Student: The target is a bacterial NADH peroxidase, with this sequence: MYAVGDCCESWNRVSRSWVNIPLGDIANKQGRVAGRNIGGNPLTFDGIVGAQSFRLFNLECAATGIAEKEAAAAGYSPVSNITWGSAMAPSLGMRKIGLKLIADKSSGRLLGAQAVGVAGAVGRINALSVALWTELDLDQIGYLDLAYAPPFSAVWDIIHNAAQALRREI

The starting binder is this minibinder: DDEEDLFRELLDRFGLENARALFFLLDRFGGFAIEVFRQYAEEKKDEDMEEFAEELSKYLDKYEKYYQ

Folding the sequences together gives this model.
Amino acid sequence: MYAVGDCCESWNRVSRSWVNIPLGDIANKQGRVAGRNIGGNPLTFDGIVGAQSFRLFNLECAATGIAEKEAAAAGYSPVSNITWGSAMAPSLGMRKIGLKLIADKSSGRLLGAQAVGVAGAVGRINALSVALWTELDLDQIGYLDLAYAPPFSAVWDIIHNAAQALRREI
Amino acid sequence: DDEEDLFRELLDRFGLENARALFFLLDRFGGFAIEVFRQYAEEKKDEDMEEFAEELSKYLDKYEKYYQ
């Protein structure tokens, strides 16, 4: 049990440990998600997956879950990849997006993700936050039914391609 | 103290908002964020972004213990 008022800890569902909420603008976004899960029932916190976003210049930056060091400390066997793709259909212009996935080698479960791009990074991280919440593996993620429209993605989204690629490496 | 020196250097070079964002990127994303930023700068042929990516890369190499 921890003290009310000065405690900023949240239960991380992926690491299965209590973690501190990071800096202000990211804490505001995580606070809304955590508030929906925590604020109505403090004794049965649903936890968080650690979704965060912020801007650097004109870049969207977002992350969810845990990275390799955190995963190893939590007892997982982390593996990762970095995939490059387009956030929108090529006919509307090139909007490059990078996606890093971190998964557990032994189970194939997603452990974390990071994305950066001029557009579309936060949306992908939000989808992957749900995948973390529901404990999906790379096979399930590689074939998710995601909204498709040419302005927003190709038929095979970067999420699909990244998950399928990482799955082949394990 | 090395983190404080890095933050002051980023602050002096890039201003408060960008220094905070870069420091957080380095802490949360590690080298992935720099790689993506650099590729965007190269693809867009944006000389200001390319120069910034190269300067950031130099500072990251200088403070490698923060970026494993």
């Amino acid at each position: 049990m921890y003290a009310v008022g000065d405690c900023c800890e949240s239960w991380n569902r992926v690491s299965r440990s209590w973690v501190n909420i990071p800096l202000g603008d990211i804490a505001n976004k995580q606070g809304r998600v955590a508030g929906r899960n925590i604020g109505g029932n403090p004794l049965t916190f649903d936890g968080i997956v650690g979704a965060q976003s912020f801007r650097l210049f004109n870049l969207e930056c977002a992350a969810t879950g845990i990275a390799e060091k955190e995963a190893a400390a939590a007892g997982y066997s982390p593996v990762s990849n970095i995939t490059w793709g387009s956030a929108m259909a090529p006919s509307l212009g090139m909007r490059k997006i990078g996606l890093k996935l971190i998964a557990d080698k032994s189970s194939g479960r997603l452990l974390g993700a990071q994305a950066v791009g001029v557009a579309g990074a936060v949306g992908r991280i939000n989808a992957l936050s749900v995948a973390l919440w529901t404990e999906l593996d790379l096979d399930q993620i590689g074939y998710l039914d995601l909204a498709y429209a040419p302005p927003f993605s190709a038929v095979w989204d970067i999420i699909h391609n990244a998950a399928q690629a990482l799955r082949r490496e394990i | 103290d090395d983190e404080e020196d890095l933050f002051r250097e980023l602050l002096d070079r890039f201003g408060l908002e960008n220094a905070r964002a870069l420091f957080f990127l380095l802490d949360r994303f590690g080298g992935f964020a720099i790689e993506v930023f650099r590729q965007y700068a190269e693809e867009k042929k944006d000389e200001d972004m390319e120069e910034f990516a190269e300067e950031l890369s130099k500072y990251l190499d200088k403070y490698e213990k923060y970026y494993q």

Tutor: All structures and binding outcomes here are computed predictions, not measurements.

Student: What does Y40A do to binding, with the starting design as the reference?

Tutor: It is predicted to enhance binding, so this variant becomes the reference. Tyr40, in the binder's third helix, has no steady target contact, whereas Ala40 packs against target Phe57. Binder Asn18 also gains a hydrogen bond to the Phe57 backbone, and binder Glu42 a salt bridge to target Lys96. Removing the bulky ring may let the helix settle closer.

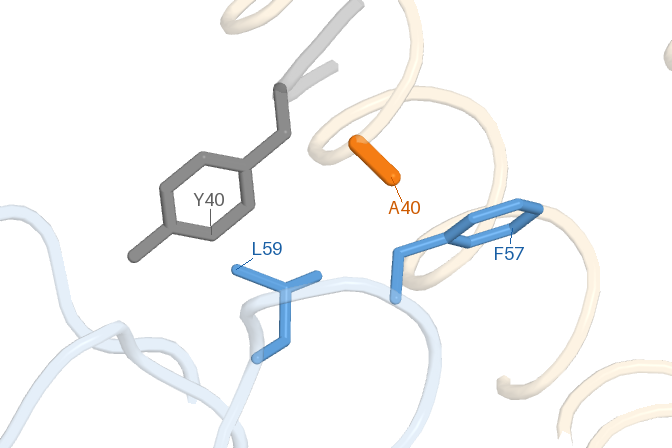
Y40A near target Phe57 and Leu59, with the old side chain gray, the new one orange and target residues blue. Here and below, any dashes link polar atoms that lie close in one sampled model; the discussion ignores those that don't recur across predictions.

Student: Which binds more tightly, the N18Y variant or the reference?

Tutor: The reference, by prediction. Asn18, in the second helix, lies against target Leu56 and Phe57 and hydrogen-bonds to the Phe57 backbone. Tyr18 only grazes Phe57, and binder Phe14 and Ala21 lose contacts too. The ring probably cannot fit where the small amide does.

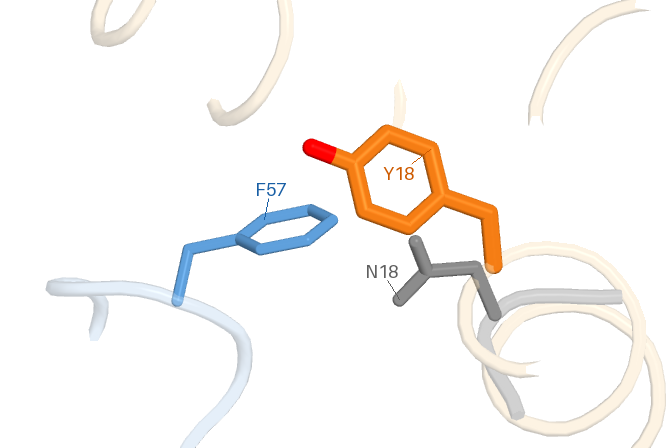
N18Y beside target Phe57.

Student: Is the F32H variant a stronger or weaker binder than the reference?

Tutor: Much weaker, in the model. Phe32, in the third helix, nestles among target Ile82, Lys100, Gln114, Ala115 and Val116. With histidine, no reliable bound arrangement emerges. A smaller, more polar ring is presumably a poor match for these strand residues and their nonpolar carbons.

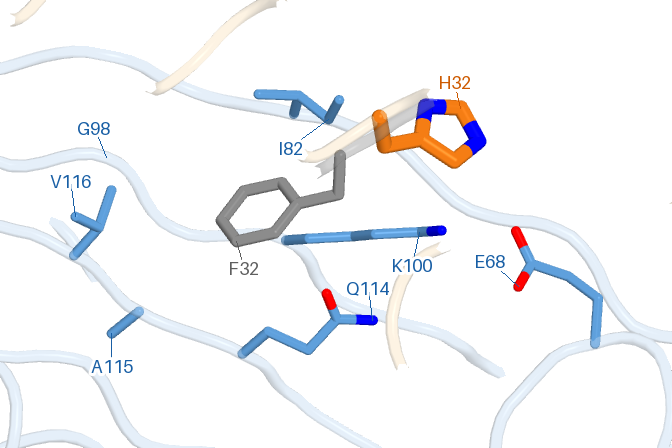
F32H overlaid on the reference pose, near target Ile82, Lys100, Gln114, Ala115 and Val116.

Student: How should M49I affect complex formation?

Tutor: Complex formation is predicted to be strongly favoured, and this becomes the reference. Both side chains, in the fourth helix, touch target Phe57, so that contact alone doesn't explain the gain. Elsewhere some contacts go, while binder Phe29, Glu35 and Phe37 pick up target Ala115, Trp84 and Leu56, respectively. The less flexible isoleucine may steady the helices.

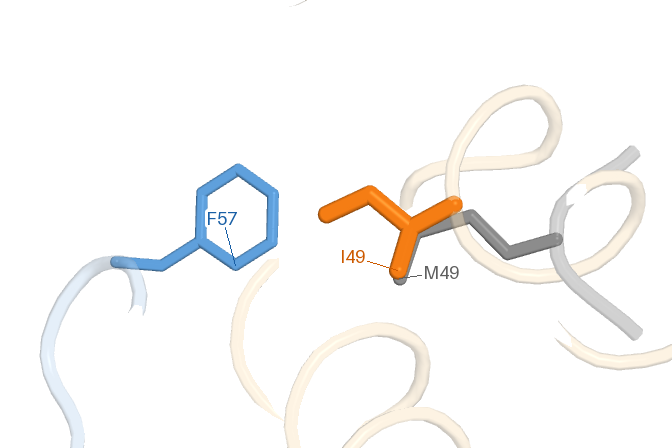
M49I beside target Phe57.

Student: Explain what E35T+Q68Y does to binding.

Tutor: It is expected to impair binding severely. Thr35, in the third helix, keeps the glutamate's contact with target Trp84. At the binder's tail, Gln68 touches target Glu68 and makes a backbone hydrogen bond to target Lys100, while Tyr68 holds no steady contact. Binder Gln39 also loses its hydrogen bond to the target's Lys96 backbone. Neither mutation can be blamed alone.

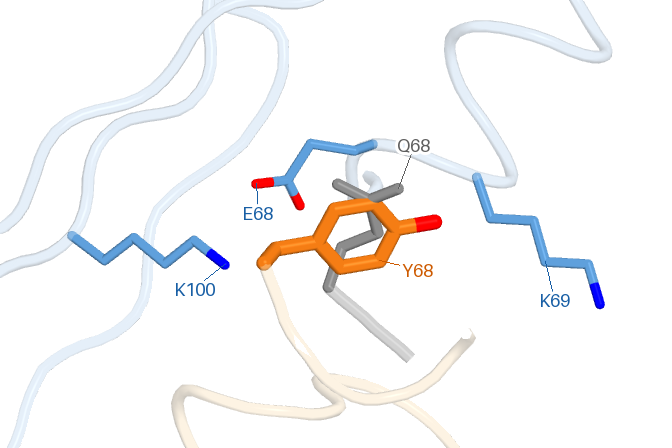
Q68Y near target Glu68, Lys69 and Lys100.

Student: Compare the N18D variant with the reference.

Tutor: The reference is predicted to bind far more tightly. Asp18 merely brushes target Leu56, losing the packing and backbone hydrogen bond at target Phe57. Aspartate matches asparagine in size, but its charged side chain cannot donate a hydrogen bond and is costly to bury. Like tyrosine, it lacks the amide this spot seems to need.

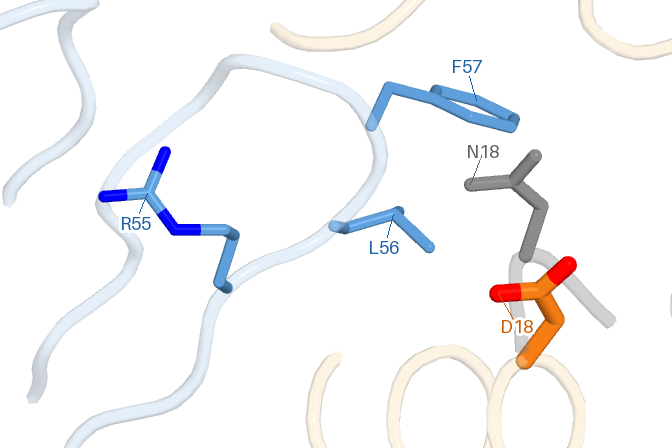
N18D near target Arg55, Leu56 and Phe57.

Student: Is the F32Y variant stronger or weaker?

Tutor: Far weaker, as modelled. Phe32 here contacts target Ile82, Trp84, Gly98, Lys100, Gln114 and Val116, and Tyr32 keeps only Trp84. The added hydroxyl probably lacks room or a partner. Together with histidine, this suggests the site prefers a wholly nonpolar ring.

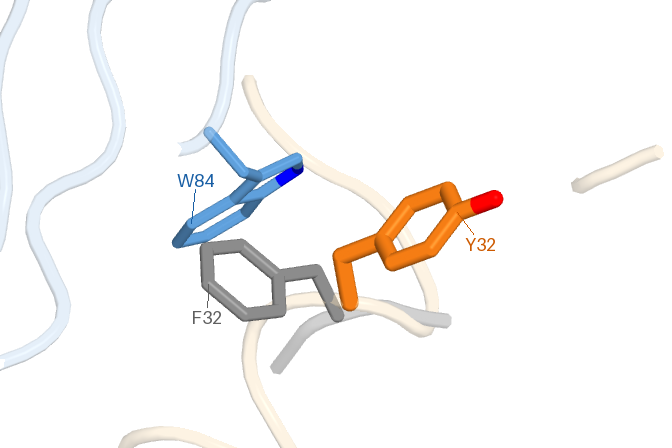
F32Y beside target Trp84.

Student: Predict the effect of F37G on complex formation.

Tutor: It is predicted to be strongly disfavoured. Phe37, in the third helix, rests on target Leu56, whereas glycine makes no steady contact. Other binder residues gain some packing, but Gln39 and Gln68 lose their hydrogen bonds to the target. Glycine removes a hydrophobic surface and may also loosen the helix.

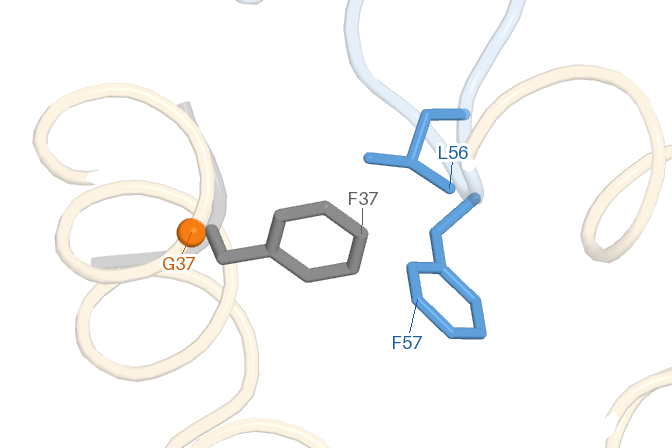
F37G near target Leu56 and Phe57.

Student: What does L22A do to binding?

Tutor: It leaves predicted binding about unchanged, and the reference stays. Leu22, in the second helix, has no steady target contact, and Ala22 only skims target Leu56. There seems to be little direct packing to lose, although a few contacts elsewhere drop away.

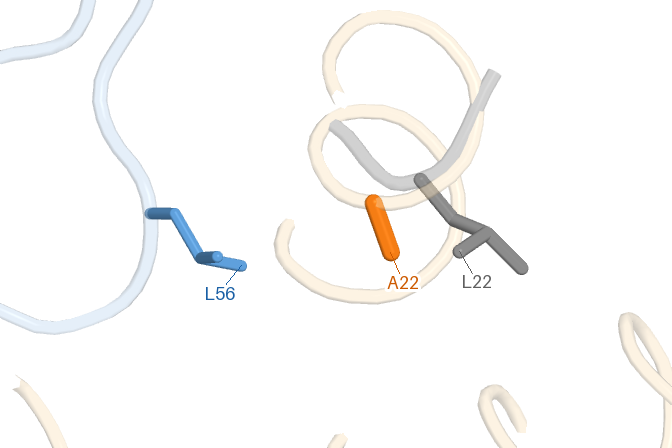
L22A beside target Leu56.

Student: Which binds more tightly, the K44L variant or the reference?

Tutor: Neither; they look equivalent in the prediction, so Lys44 stays. Both side chains, in the third helix, lean on target Phe57. Lysine's hydrocarbon stem probably already supplies what leucine offers.

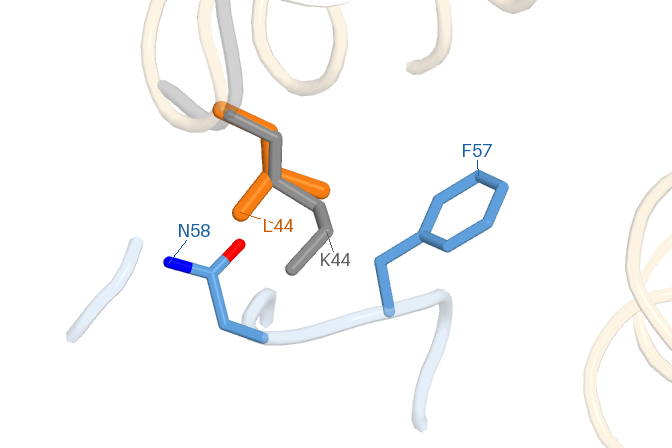
K44L near target Phe57 and Asn58.

Student: Is the R28H variant a stronger or weaker binder?

Tutor: It is predicted to be much weaker. From the second helix, Arg28 hydrogen-bonds to target Gln52 and the backbones of target Gly50 and Gly65, packs against target Ala63, and bonds through its own backbone to target Gln114. His28 instead touches Gln114 and makes a backbone hydrogen bond to target Lys100. It apparently lacks the reach and multiple donors for arginine's network.

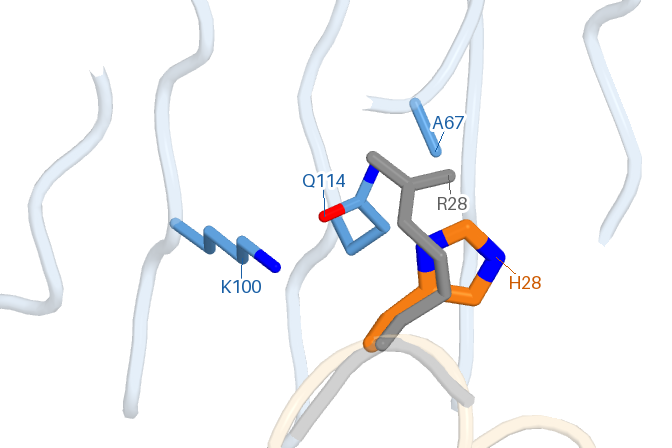
R28H near target Ala67, Lys100 and Gln114.

Student: How should V36A+Q68N affect complex formation?

Tutor: The model strongly disfavours it. Val36, in the third helix, contacts target Val116; Ala36 keeps that and adds target Trp84. Asn68 loses the tail's hold on target Glu68 and Lys100. The binder also shifts, breaking Asn18's hydrogen bond to target Phe57. Either shortened side chain could be responsible, or both.

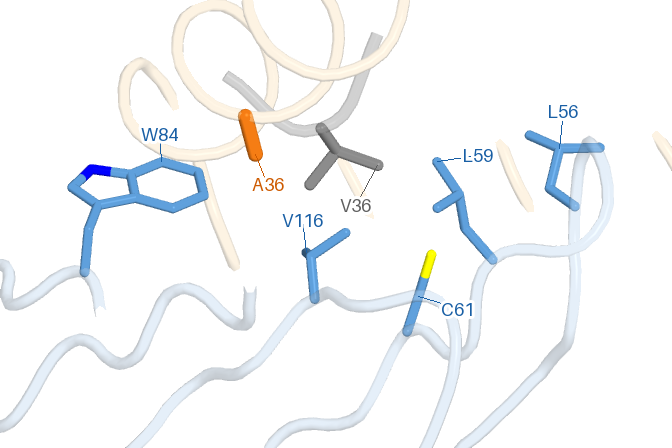
V36A near target Leu56, Leu59, Cys61, Trp84 and Val116.

Student: Explain what D5R+E35L does to binding.

Tutor: It is predicted to enhance binding, and both mutations enter the reference. Position 5, in the first helix, has no steady target contact as aspartate or arginine. Leu35 lies against target Trp84, as Glu35 does. Leucine plausibly suits that aromatic surface better than a carboxylate, but the charge reversal at position 5 could also contribute, so the credit can't be assigned.

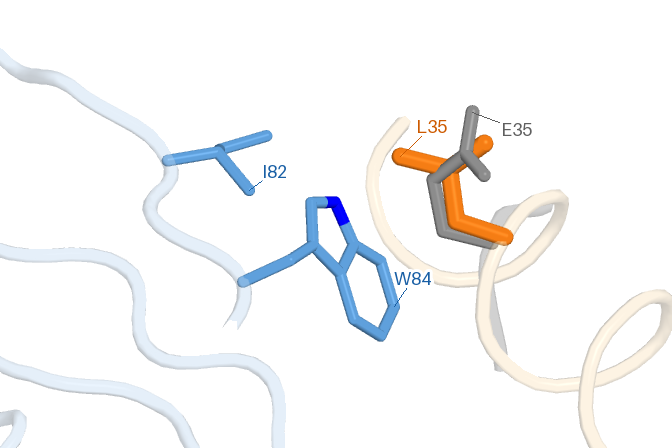
E35L near target Ile82 and Trp84.

Student: How does N18D compare with this reference?

Tutor: The reference is expected to bind far more tightly. Asn18 still contacts target Leu56 and Phe57 and bonds to the latter's backbone, while the Asp18 variant finds no dependable pose. That again points to a need for the neutral amide.

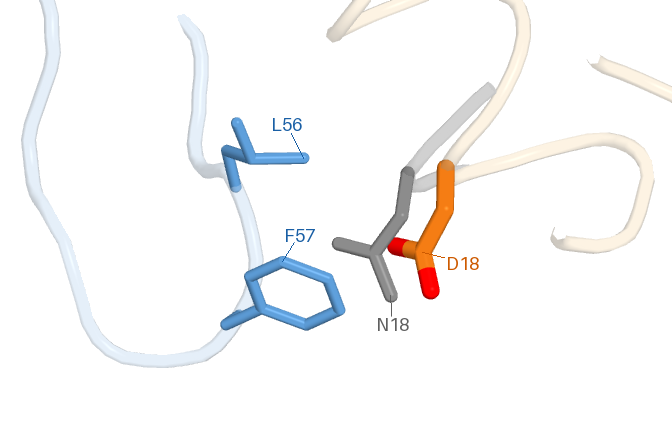
N18D near target Leu56 and Phe57.

Student: Is the Q39R variant stronger or weaker?

Tutor: Weaker, by prediction. Gln39, in the third helix, touches target Leu59 and Lys96 and hydrogen-bonds to the Lys96 backbone. Arg39 keeps Leu59 and reaches target Trp84, but loses Lys96, and binder Glu42's salt bridge to that lysine goes too. Repulsion between the positive charges is a plausible cause.

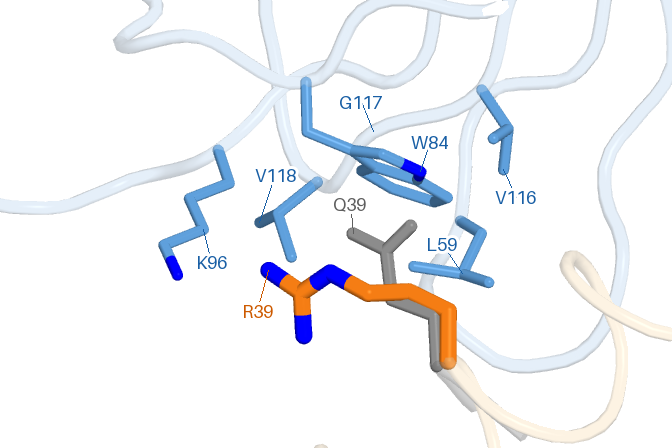
Q39R near target Leu59, Trp84 and Lys96.

Student: Predict the effect of L22A on complex formation with this reference.

Tutor: Here it is predicted to be disfavoured. As before, Leu22 has no steady target contact and Ala22 just grazes target Leu56. Binder Phe29 loses target Cys61 and binder Gln68 loses target Glu68, while binder Phe37 gains target Phe57. These contacts don't clearly explain why a previously neutral mutation now costs something.

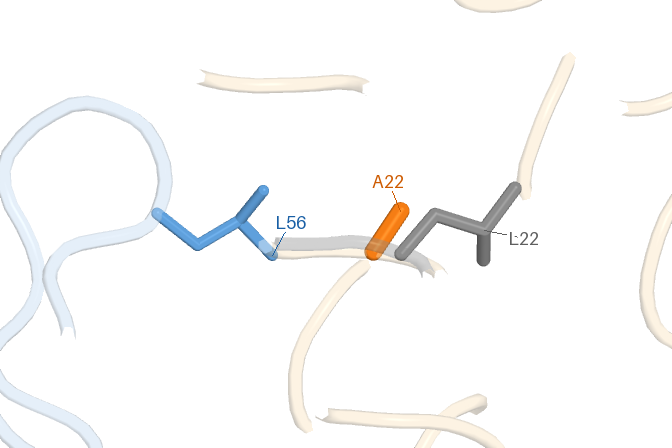
L22A beside target Leu56.

Student: Which design is best overall?

Tutor: The one carrying D5R+E35L+Y40A+M49I, which has a confidently modelled interface and is predicted to bind far better than the start: DDEERLFRELLDRFGLENARALFFLLDRFGGFAILVFRQAAEEKKDEDIEEFAEELSKYLDKYEKYYQ

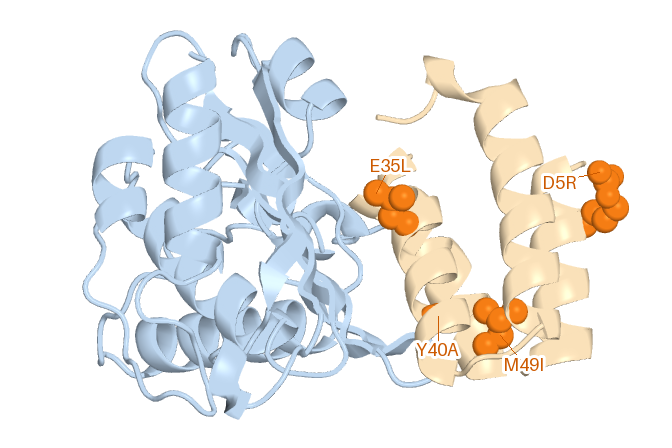
The final complex, with the target pale blue, the binder pale orange and side chains that differ from the start as orange spheres.

Student: What does this target want from a binder?

Tutor: The predictions favour a hydrophobic face held by a few well-placed polar groups, mainly on the second and third helices. Binder Phe32 fits against the strands around target Ile82 and Val116. Binder Phe24, Leu25 and Phe29 cover target Phe54, though they are not varied here, and binder Phe37 covers target Leu56. Around target Phe57, the model prefers a small alanine at binder position 40 and isoleucine at 49, and accepts lysine or leucine at 44. Binder Leu35 against target Trp84 is favoured only as part of a pair of mutations.

The preferred polar residues on the binder are Asn18 for the target's Phe57 backbone, Arg28 for target Gly50, Gln52 and Gly65, and Gln39 for target Lys96, which also pairs with binder Glu42.

The predictions argue against a polar ring at binder position 32, tyrosine or aspartate at 18, histidine at 28, glycine at 37 and arginine at 39. They also favour keeping binder Leu22 and, less certainly, Val36 and Gln68, which are changed only in pairs of mutations.